Reading a minibinder's interface with MobB, one substitution at a time

The surface that this binder covers is largely nonpolar. Two target strands offer backbone for pairing and carry isoleucine, valine and alanine side chains, while charged and polar residues gather around them. The target is molybdopterin-guanine dinucleotide biosynthesis protein B (MobB) from Paenibacillus, and the sequence shown may be one domain of it. The binder is a 71-residue minibinder built from a helix, two strands and a second helix. Every structure and every binding effect described here is computed, not measured.

Target sequence: MKDTPMPSTIDRQHTPVVIQIVGYKNSGKTTLIGALLQHWSTQGKKVAVIKHDAHEFQMDHAGTDTYAHTQAGAAAIAISSATRTAIIEQHSSTLEELISRFEVGYDLILVEGFKQAHYPKIVIVADEQGISLVHELVQVKWVYNRYSSSISSNLKEITFIDAEKDGIITIIHELENYIEAQGEH

Starting binder sequence: MTRDELRAELEDLLDRALDAVGDAGPLNLSLEVDGIPFVMTADAQDPDEAREIFREQIEEFVDEFFGEEDR

Folding the sequences together gives this model.
Amino acid sequence: MKDTPMPSTIDRQHTPVVIQIVGYKNSGKTTLIGALLQHWSTQGKKVAVIKHDAHEFQMDHAGTDTYAHTQAGAAAIAISSATRTAIIEQHSSTLEELISRFEVGYDLILVEGFKQAHYPKIVIVADEQGISLVHELVQVKWVYNRYSSSISSNLKEITFIDAEKDGIITIIHELENYIEAQGEH
Amino acid sequence: MTRDELRAELEDLLDRALDAVGDAGPLNLSLEVDGIPFVMTADAQDPDEAREIFREQIEEFVDEFFGEEDR
């Protein structure tokens, strides 16, 4: 009986799990994301973070010298300090392209924003406006509720988590179960 | 390293990177802190807007990295 983990037979299982975290400004995204990063760092998991500003500019980029240069990938500039390197790229990237950068060697990708994308989502609700996101967005798997009292709904496919009742511990447990289920197949 | 020290370092790197690019439009800023890669995106109409967008994202990132909430 062969009991060895064989990554070559599990391309889907070796890809990182992608979880979106969506919520209005000041809904508590920072606290939740920080707790998730701290948890998986202590577990030795490789996590990447993608943050998006949805401030799109509607201009025709085709045929410009700058656009052509960026498409060729030559506009990647590395800037160093004594302790750190940052890389800035003049390039338009889709979420799928950004995710693909972490397909090898990462266990989890946390995506802040991109709310119209179709990945599993944690929606943070801190007020009545946040409730509308739960109904408007696709692939909502978890609602992290910081708004008072019962907003449970008849949405059968969504797990509601009360932030005031060990919410961080509960959402971490839910995500661990979700991630494990993805890897079993 | 403190929260303020990290923020100041990332903002300095951002300013120097934007000065070197000298343009706007779609930008990806990639950095790594403590082994965690972060990719931040912006599509700005001018360099001042790009700077504002990325500074805000850096502030959020630093708060996320330290995992603390000051009220």
């Amino acid at each position: 009986m062969k009991d060895t983990p064989m990554p070559s037979t599990i391309d889907r299982q070796h890809t990182p799990v992608v979880i979106q975290i969506v919520g209005y400004k000041n809904s508590g995204k920072t606290t939740l994301i920080g707790a998730l990063l701290q948890h998986w760092s202590t577990q030795g998991k490789k996590v990447a973070v993608i943050k998006h500003d949805a401030h799109e500019f509607q201009m025709d980029h085709a045929g410009t010298d700058t656009y052509a240069h960026t498409q060729a990938g030559a506009a990647a500039i590395a800037i160093s300090s004594a302790t750190r390197t940052a890389i800035i790229e003049q390039h338009s990237s889709t979420l799928e392209e950004l995710i693909s950068r972490f397909e090898v060697g990462y266990d989890l990708i946390l995506v802040e924003g991109f709310k119209q994308a179709h990945y599993p989502k944690i929606v943070i609700v801190a007020d009545e406006q946040g409730i509308s996101l739960v109904h408007e967005l696709v692939q909502v798997k978890w609602v992290y509720n910081r708004y008072s009292s019962s907003i449970s709904s008849n949405l059968k496919e969504i797990t509601f988590i009360d932030a005031e009742k060990d919410g961080i511990i509960t959402i971490i447990h839910e995500l661990e179960n979700y991630i494990e289920a993805q890897g079993e197949h | 390293m403190t929260r303020d020290e990290l923020r100041a370092e990332l903002e300095d790197l951002l300013d120097r990177a934007l000065d070197a690019v000298g343009d706007a439009g779609p930008l990806n800023l990639s950095l790594e802190v403590d082994g965690i890669p972060f990719v931040m995106t912006a599509d700005a109409q001018d360099p001042d807007e790009a700077r504002e967008i990325f500074r805000e994202q850096i502030e959020e990132f630093v708060d996320e990295f330290f995992g603390e909430e000051d009220r």

In the starting model, the binder's first helix lies over target Ile77, Ile79 and Ile88, with Leu13 at its center and Glu9 forming a salt bridge with target Arg84. The first strand pairs through its backbone with target residues 87 to 91, and the second with Val49 and Lys51. The second helix brings Glu60 and Glu64 to target Lys51. Each mutant below is compared with the running best, which at first is this starting design.

The first mutant carries Leu6His, near the start of the first helix. Predicted affinity stays about the same, and the running best is unchanged. Leu6 makes only slight contact with target Arg84, whereas His6 forms a hydrogen bond with it. Binder Glu32, however, loses its own backbone hydrogen bond to that arginine, so the gain and the loss may roughly cancel.

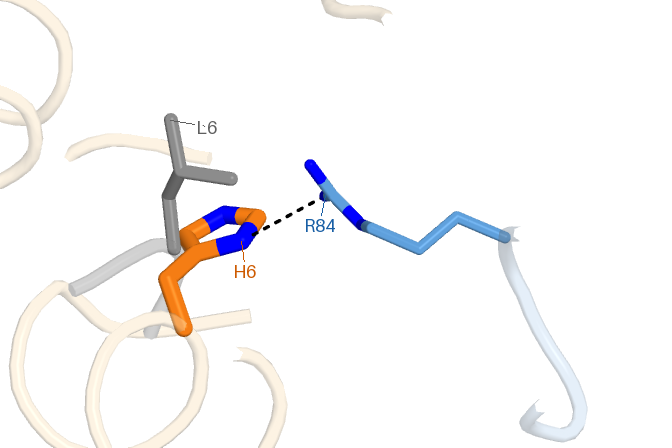
Close-up of Leu6His beside target Arg84, with the old side chain in gray, the new one in orange and the target's residues in blue. Dashes in these pictures mark polar contacts in a single prediction; the description keeps to bonds found in a majority of the models.

The next mutant combines Leu13Ile, in the middle of the first helix, with Val39Glu, in the second strand. Together they are expected to hurt binding badly, and the running best stays. Leu13 packs against target Ile79, Ser80, Ser81, Arg84 and Ala86; Val39 pairs with the backbone of Val49 and Lys51 and rests on Phe102. Neither new residue can be placed reliably. A charged glutamate is probably a poor match for Phe102, but the pair leaves each substitution's share unknown.

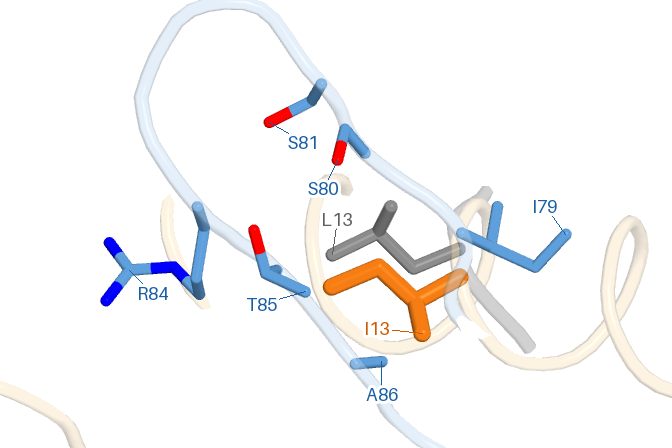
Close-up of Leu13Ile, laid onto the earlier design's pose, near target Ile79, Ser80, Ser81, Arg84, Thr85 and Ala86.

Leu6Ala and Ser30Arg come together in the third mutant, and predicted affinity falls. The running best remains the starting design. Leu6 has little contact to lose, while Ser30, in the first strand, pairs with the backbone of target Ile87 and hydrogen-bonds to Arg101. Arg30 would bring a second positive charge close to Arg101, a plausible source of trouble, although the new contacts are not modelled with confidence and the two effects are not separated.

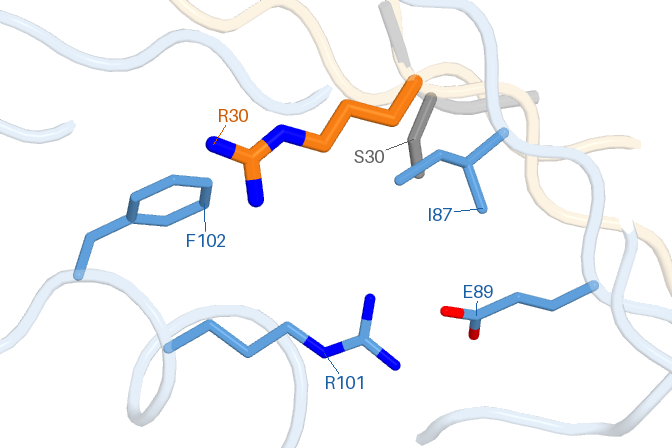
Close-up of Ser30Arg near target Ile87, Glu89, Arg101 and Phe102.

Leu27His changes the first strand alone. It is expected to hurt binding severely, so the design to beat is still the same. Leu27 sits against target Ile88 and Gln90, and the model gives no dependable position for the histidine. A more polar ring is likely a weaker partner for Ile88 than leucine's nonpolar side chain.

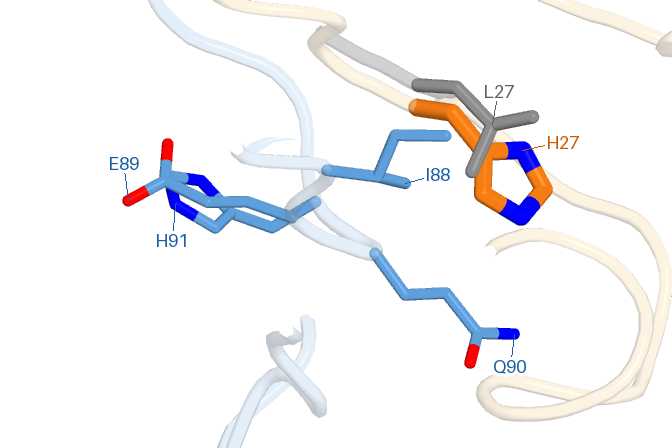
Close-up of Leu27His near target Ile88, Glu89, Gln90 and His91.

Another mutant pairs Leu6Ile with Glu69Ser, which lies in the loose tail after the second helix. Predicted affinity falls, and neither substitution is kept. Leu6 only grazes target Arg84 and Glu69 has no steady contact with the target, so the old contacts do not explain the loss. The new ones are too uncertain to help.

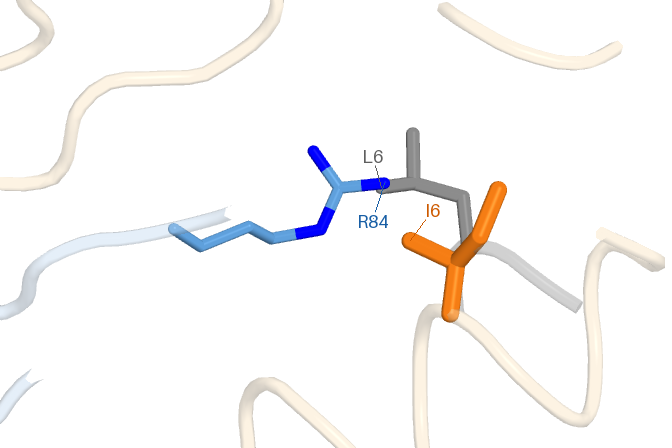
Close-up of Leu6Ile beside target Arg84.

Pro37Leu falls at the beginning of the second strand. It leaves predicted affinity essentially level, and the running best stays as it was. Pro37 packs on target Ala48, Phe102 and Tyr106 and pairs with the backbone of Val49. Leu37 keeps all of this and adds a backbone hydrogen bond with Val47, while binder Glu56 loses its salt bridge with target Lys25. One nonpolar side chain seems able to stand in for the other here.

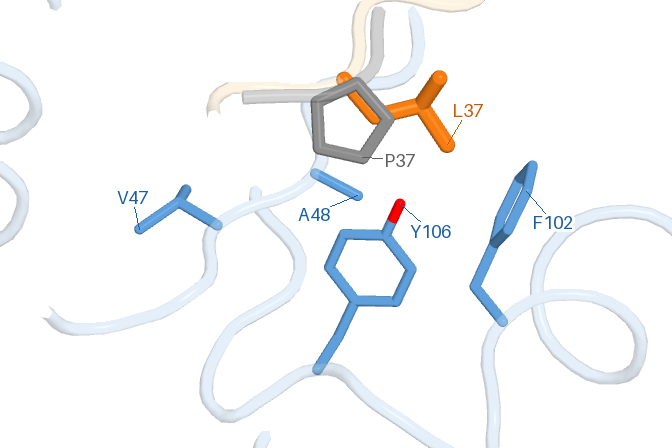
Close-up of Pro37Leu near target Val47, Ala48, Phe102 and Tyr106.

With Leu29Trp, in the first strand, predicted affinity falls, and the substitution is set aside. This happens even though contact increases: Leu29 only brushes target Ala86, Ile87 and Ile88, while Trp29 packs firmly on Ala86 and Ile88. Binder Leu18 gives up its own packing on Ile88. Tryptophan's bulk may crowd its neighbors, but the contacts alone do not settle the matter.

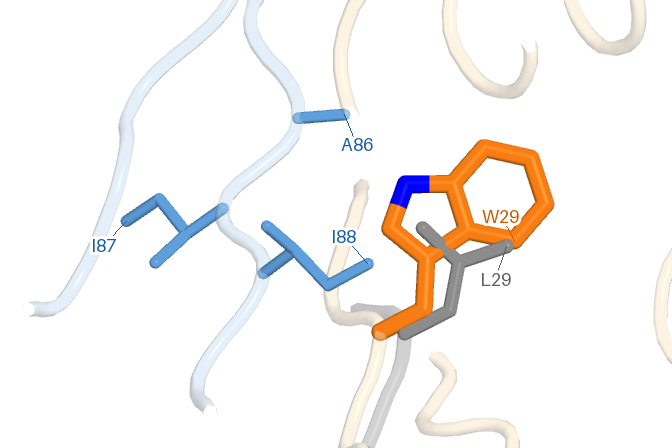
Close-up of Leu29Trp near target Ala86, Ile87 and Ile88.

Leu27Val returns to the first strand, joined by Glu49Asp in the second helix. The pair is expected to hurt, and the running best does not move. Leu27 packs on target Ile88 and Gln90, and Glu49 hydrogen-bonds to His55. Both replacements are shorter and may reach their partners less well. Their modelled positions are unreliable, however, and the loss cannot be assigned to either one.

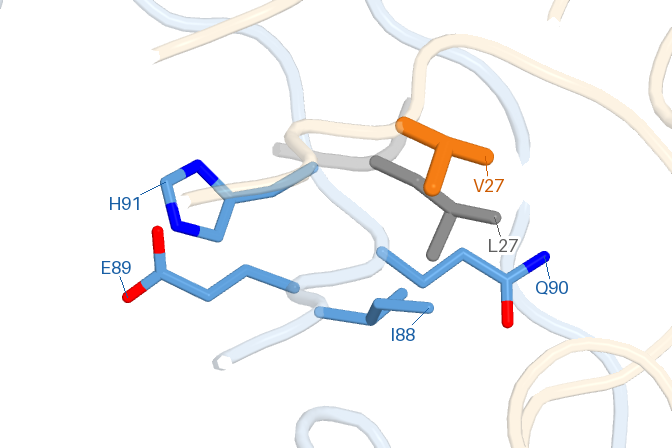
Close-up of Leu27Val near target Ile88, Glu89, Gln90 and His91.

Glu68Pro alters the tail beyond the second helix. It is expected to help, and this mutant becomes the running best. Glu68 has no steady contact with the target, whereas Pro68 packs on target Thr31. Exchanging a charged side chain for a compact, uncharged one may make that contact easier.

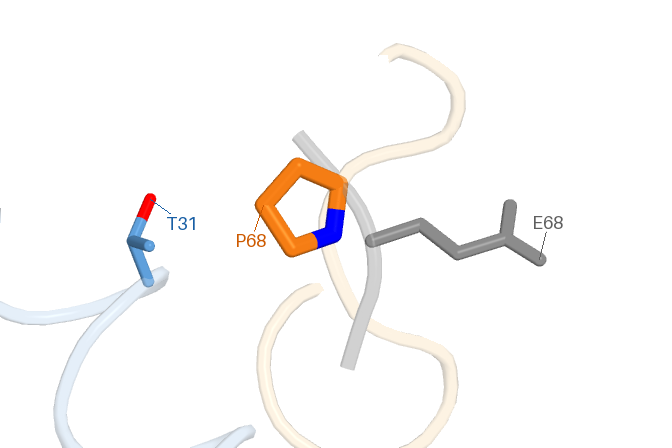
Close-up of Glu68Pro near target Thr31.

Built on that design, the next mutant joins Asp23Asn, in the loop after the first helix, to Val39Ile, in the second strand. Predicted affinity rises, and both substitutions are carried forward. Residue 23 touches target Gln90 only lightly before and after. Ile39 keeps the backbone pairing with Val49 and Lys51 and the packing on Phe102, and also reaches Leu98. The slightly larger nonpolar side chain may account for some of the gain, but the two substitutions are not tested apart.

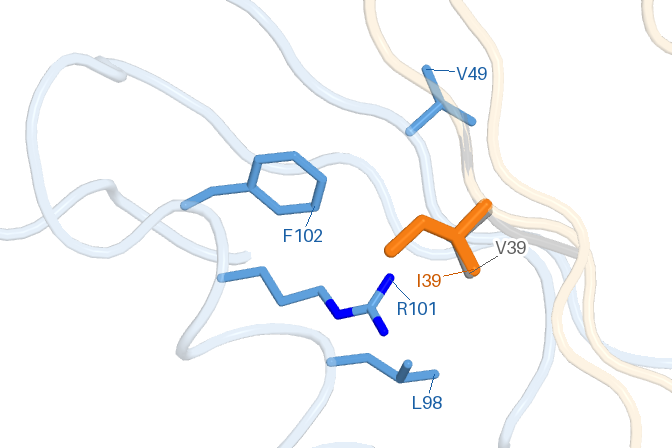
Close-up of Val39Ile near target Val49, Leu98, Arg101 and Phe102.

Glu9Leu, in the first helix, and Glu49Leu, in the second, are made together. Predicted affinity falls sharply, and the running best holds. Glu9 has a salt bridge with target Arg84 and hydrogen bonds to Ser81 and Thr83, while Glu49 has no steady contact in this version of the design. Leucine cannot replace a negative charge facing an arginine, which makes position 9 the likelier culprit, though not a proven one.

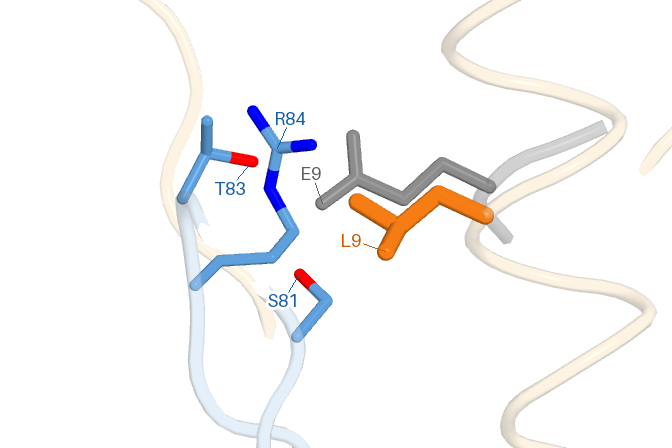
Close-up of Glu9Leu, laid onto the earlier design's pose, near target Ser81, Thr83 and Arg84.

Phe61Tyr is a small change in the second helix, adding a single hydroxyl group. Even so, it is expected to hurt binding greatly, and Phe61 is retained. The phenylalanine lightly touches target Lys51; the tyrosine has no steady contact. Binder Glu56 also loses its salt bridge with target Lys25. The added polar group may be unwelcome, but such modest changes in contact do not fully explain so large a fall.

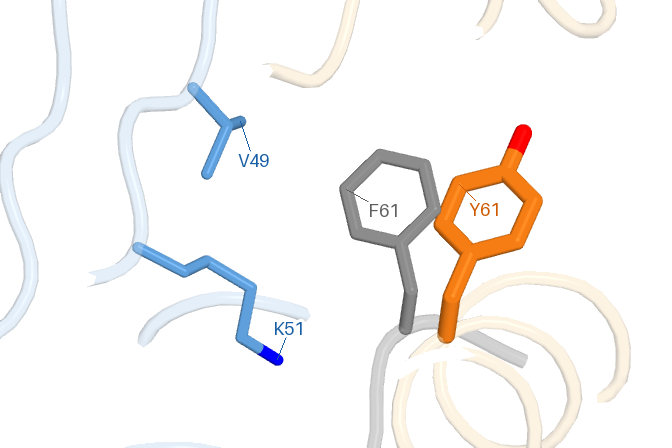
Close-up of Phe61Tyr near target Val49 and Lys51.

Phe38Val sits in the second strand. Here predicted affinity rises by a wide margin, and the mutant becomes the running best. Both side chains pack on target Val49, and with valine in place binder Phe61 packs more firmly on Lys51. A smaller nonpolar side chain may simply fit better at this position, although the contacts account for only part of the gain.

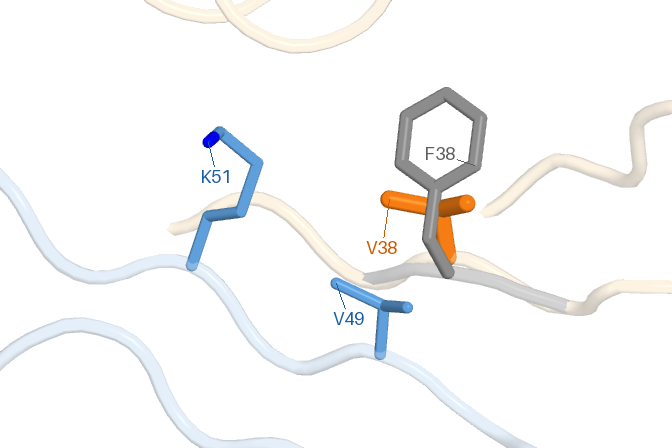
Close-up of Phe38Val near target Val49 and Lys51.

Ile39Trp revisits the neighboring position. It is expected to hurt badly, leaving the running best in place. The backbone pairing with target Val49 and Lys51 survives, and Trp39 packs on Ile50, Glu89, Leu98 and Arg101, but the contact with Phe102 disappears. Tryptophan is probably too bulky for this spot, despite touching more residues.

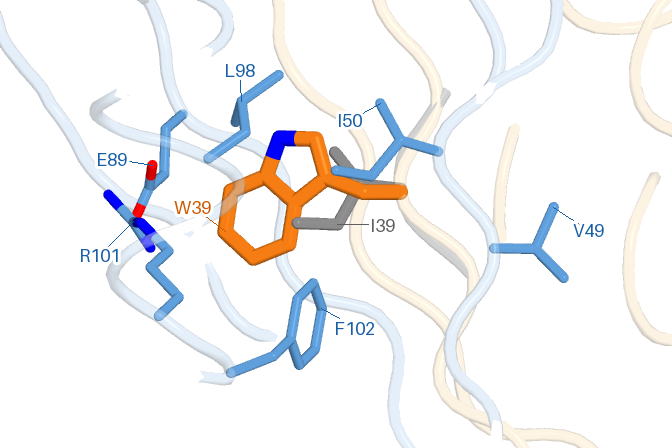
Close-up of Ile39Trp near target Val49, Ile50, Glu89, Leu98, Arg101 and Phe102.

In the last mutant, Ile39Arg is combined with Gln57Ala in the second helix. Predicted affinity falls steeply, and neither is kept. Ile39 packs on target Leu98 and Phe102, and the side chain of Gln57 hydrogen-bonds to the backbone of His52. Arginine would put a positive charge among nonpolar residues and near Arg101, while alanine cannot make the glutamine's hydrogen bond. Neither new residue is placed with confidence, and their effects remain entangled.

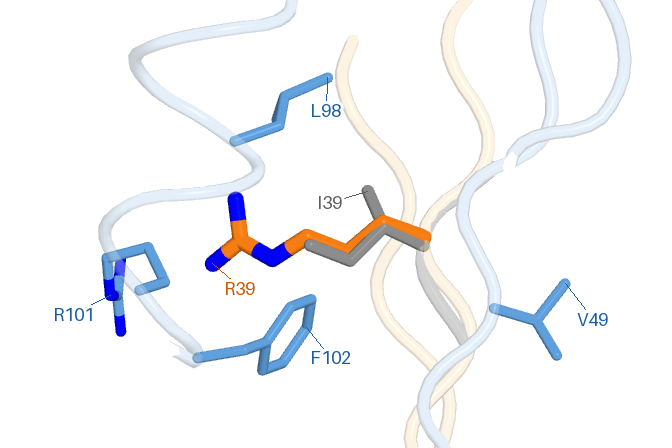
Close-up of Ile39Arg near target Val49, Leu98, Arg101 and Phe102.

The overall best is therefore the starting design with Asp23Asn, Phe38Val, Val39Ile and Glu68Pro, and it is predicted to bind far better than the start.

Final binder sequence: MTRDELRAELEDLLDRALDAVGNAGPLNLSLEVDGIPVIMTADAQDPDEAREIFREQIEEFVDEFFGPEDR

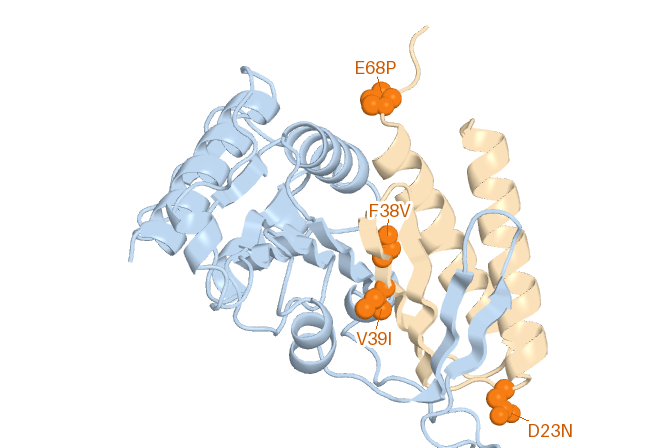
The whole final complex, with the target in pale blue, the binder in pale orange and the side chains that differ from the start as orange spheres.

What this target wants, as far as the predictions show, is a nonpolar center with well-placed charges around it. Position 39 matters most clearly: it favors a mid-sized nonpolar side chain facing target Leu98 and Phe102. Isoleucine arrives in a mutant that improves, tryptophan alone is strongly disfavored, and glutamate and arginine appear only in pairs that fail. Next to it, position 38 favors valine over phenylalanine. Position 37 accepts proline or leucine against Ala48, Phe102 and Tyr106.

In the first strand, leucine is favored at position 27, against target Ile88 and Gln90. Histidine is clearly worse, and valine is doubtful because it was tested with a second substitution. Leucine also beats tryptophan at position 29, a reminder that more contact need not mean stronger predicted binding. A positive charge at position 30, near target Arg101, looks risky but was not tested alone.

Around the edge, the model supports keeping a glutamate at position 9 for target Arg84, again with the doubt of a paired test. Glu60 and Glu64 both form salt bridges with Lys51 but also lie near the like-charged Glu112, and neither was varied. Phenylalanine is preferred to tyrosine at position 61, and proline to glutamate at position 68. Position 6 gains nothing from histidine. The predictions therefore favor preserving the nonpolar center and the strand pairing, matching charge at the rim, and avoiding bulky or charged side chains at position 39.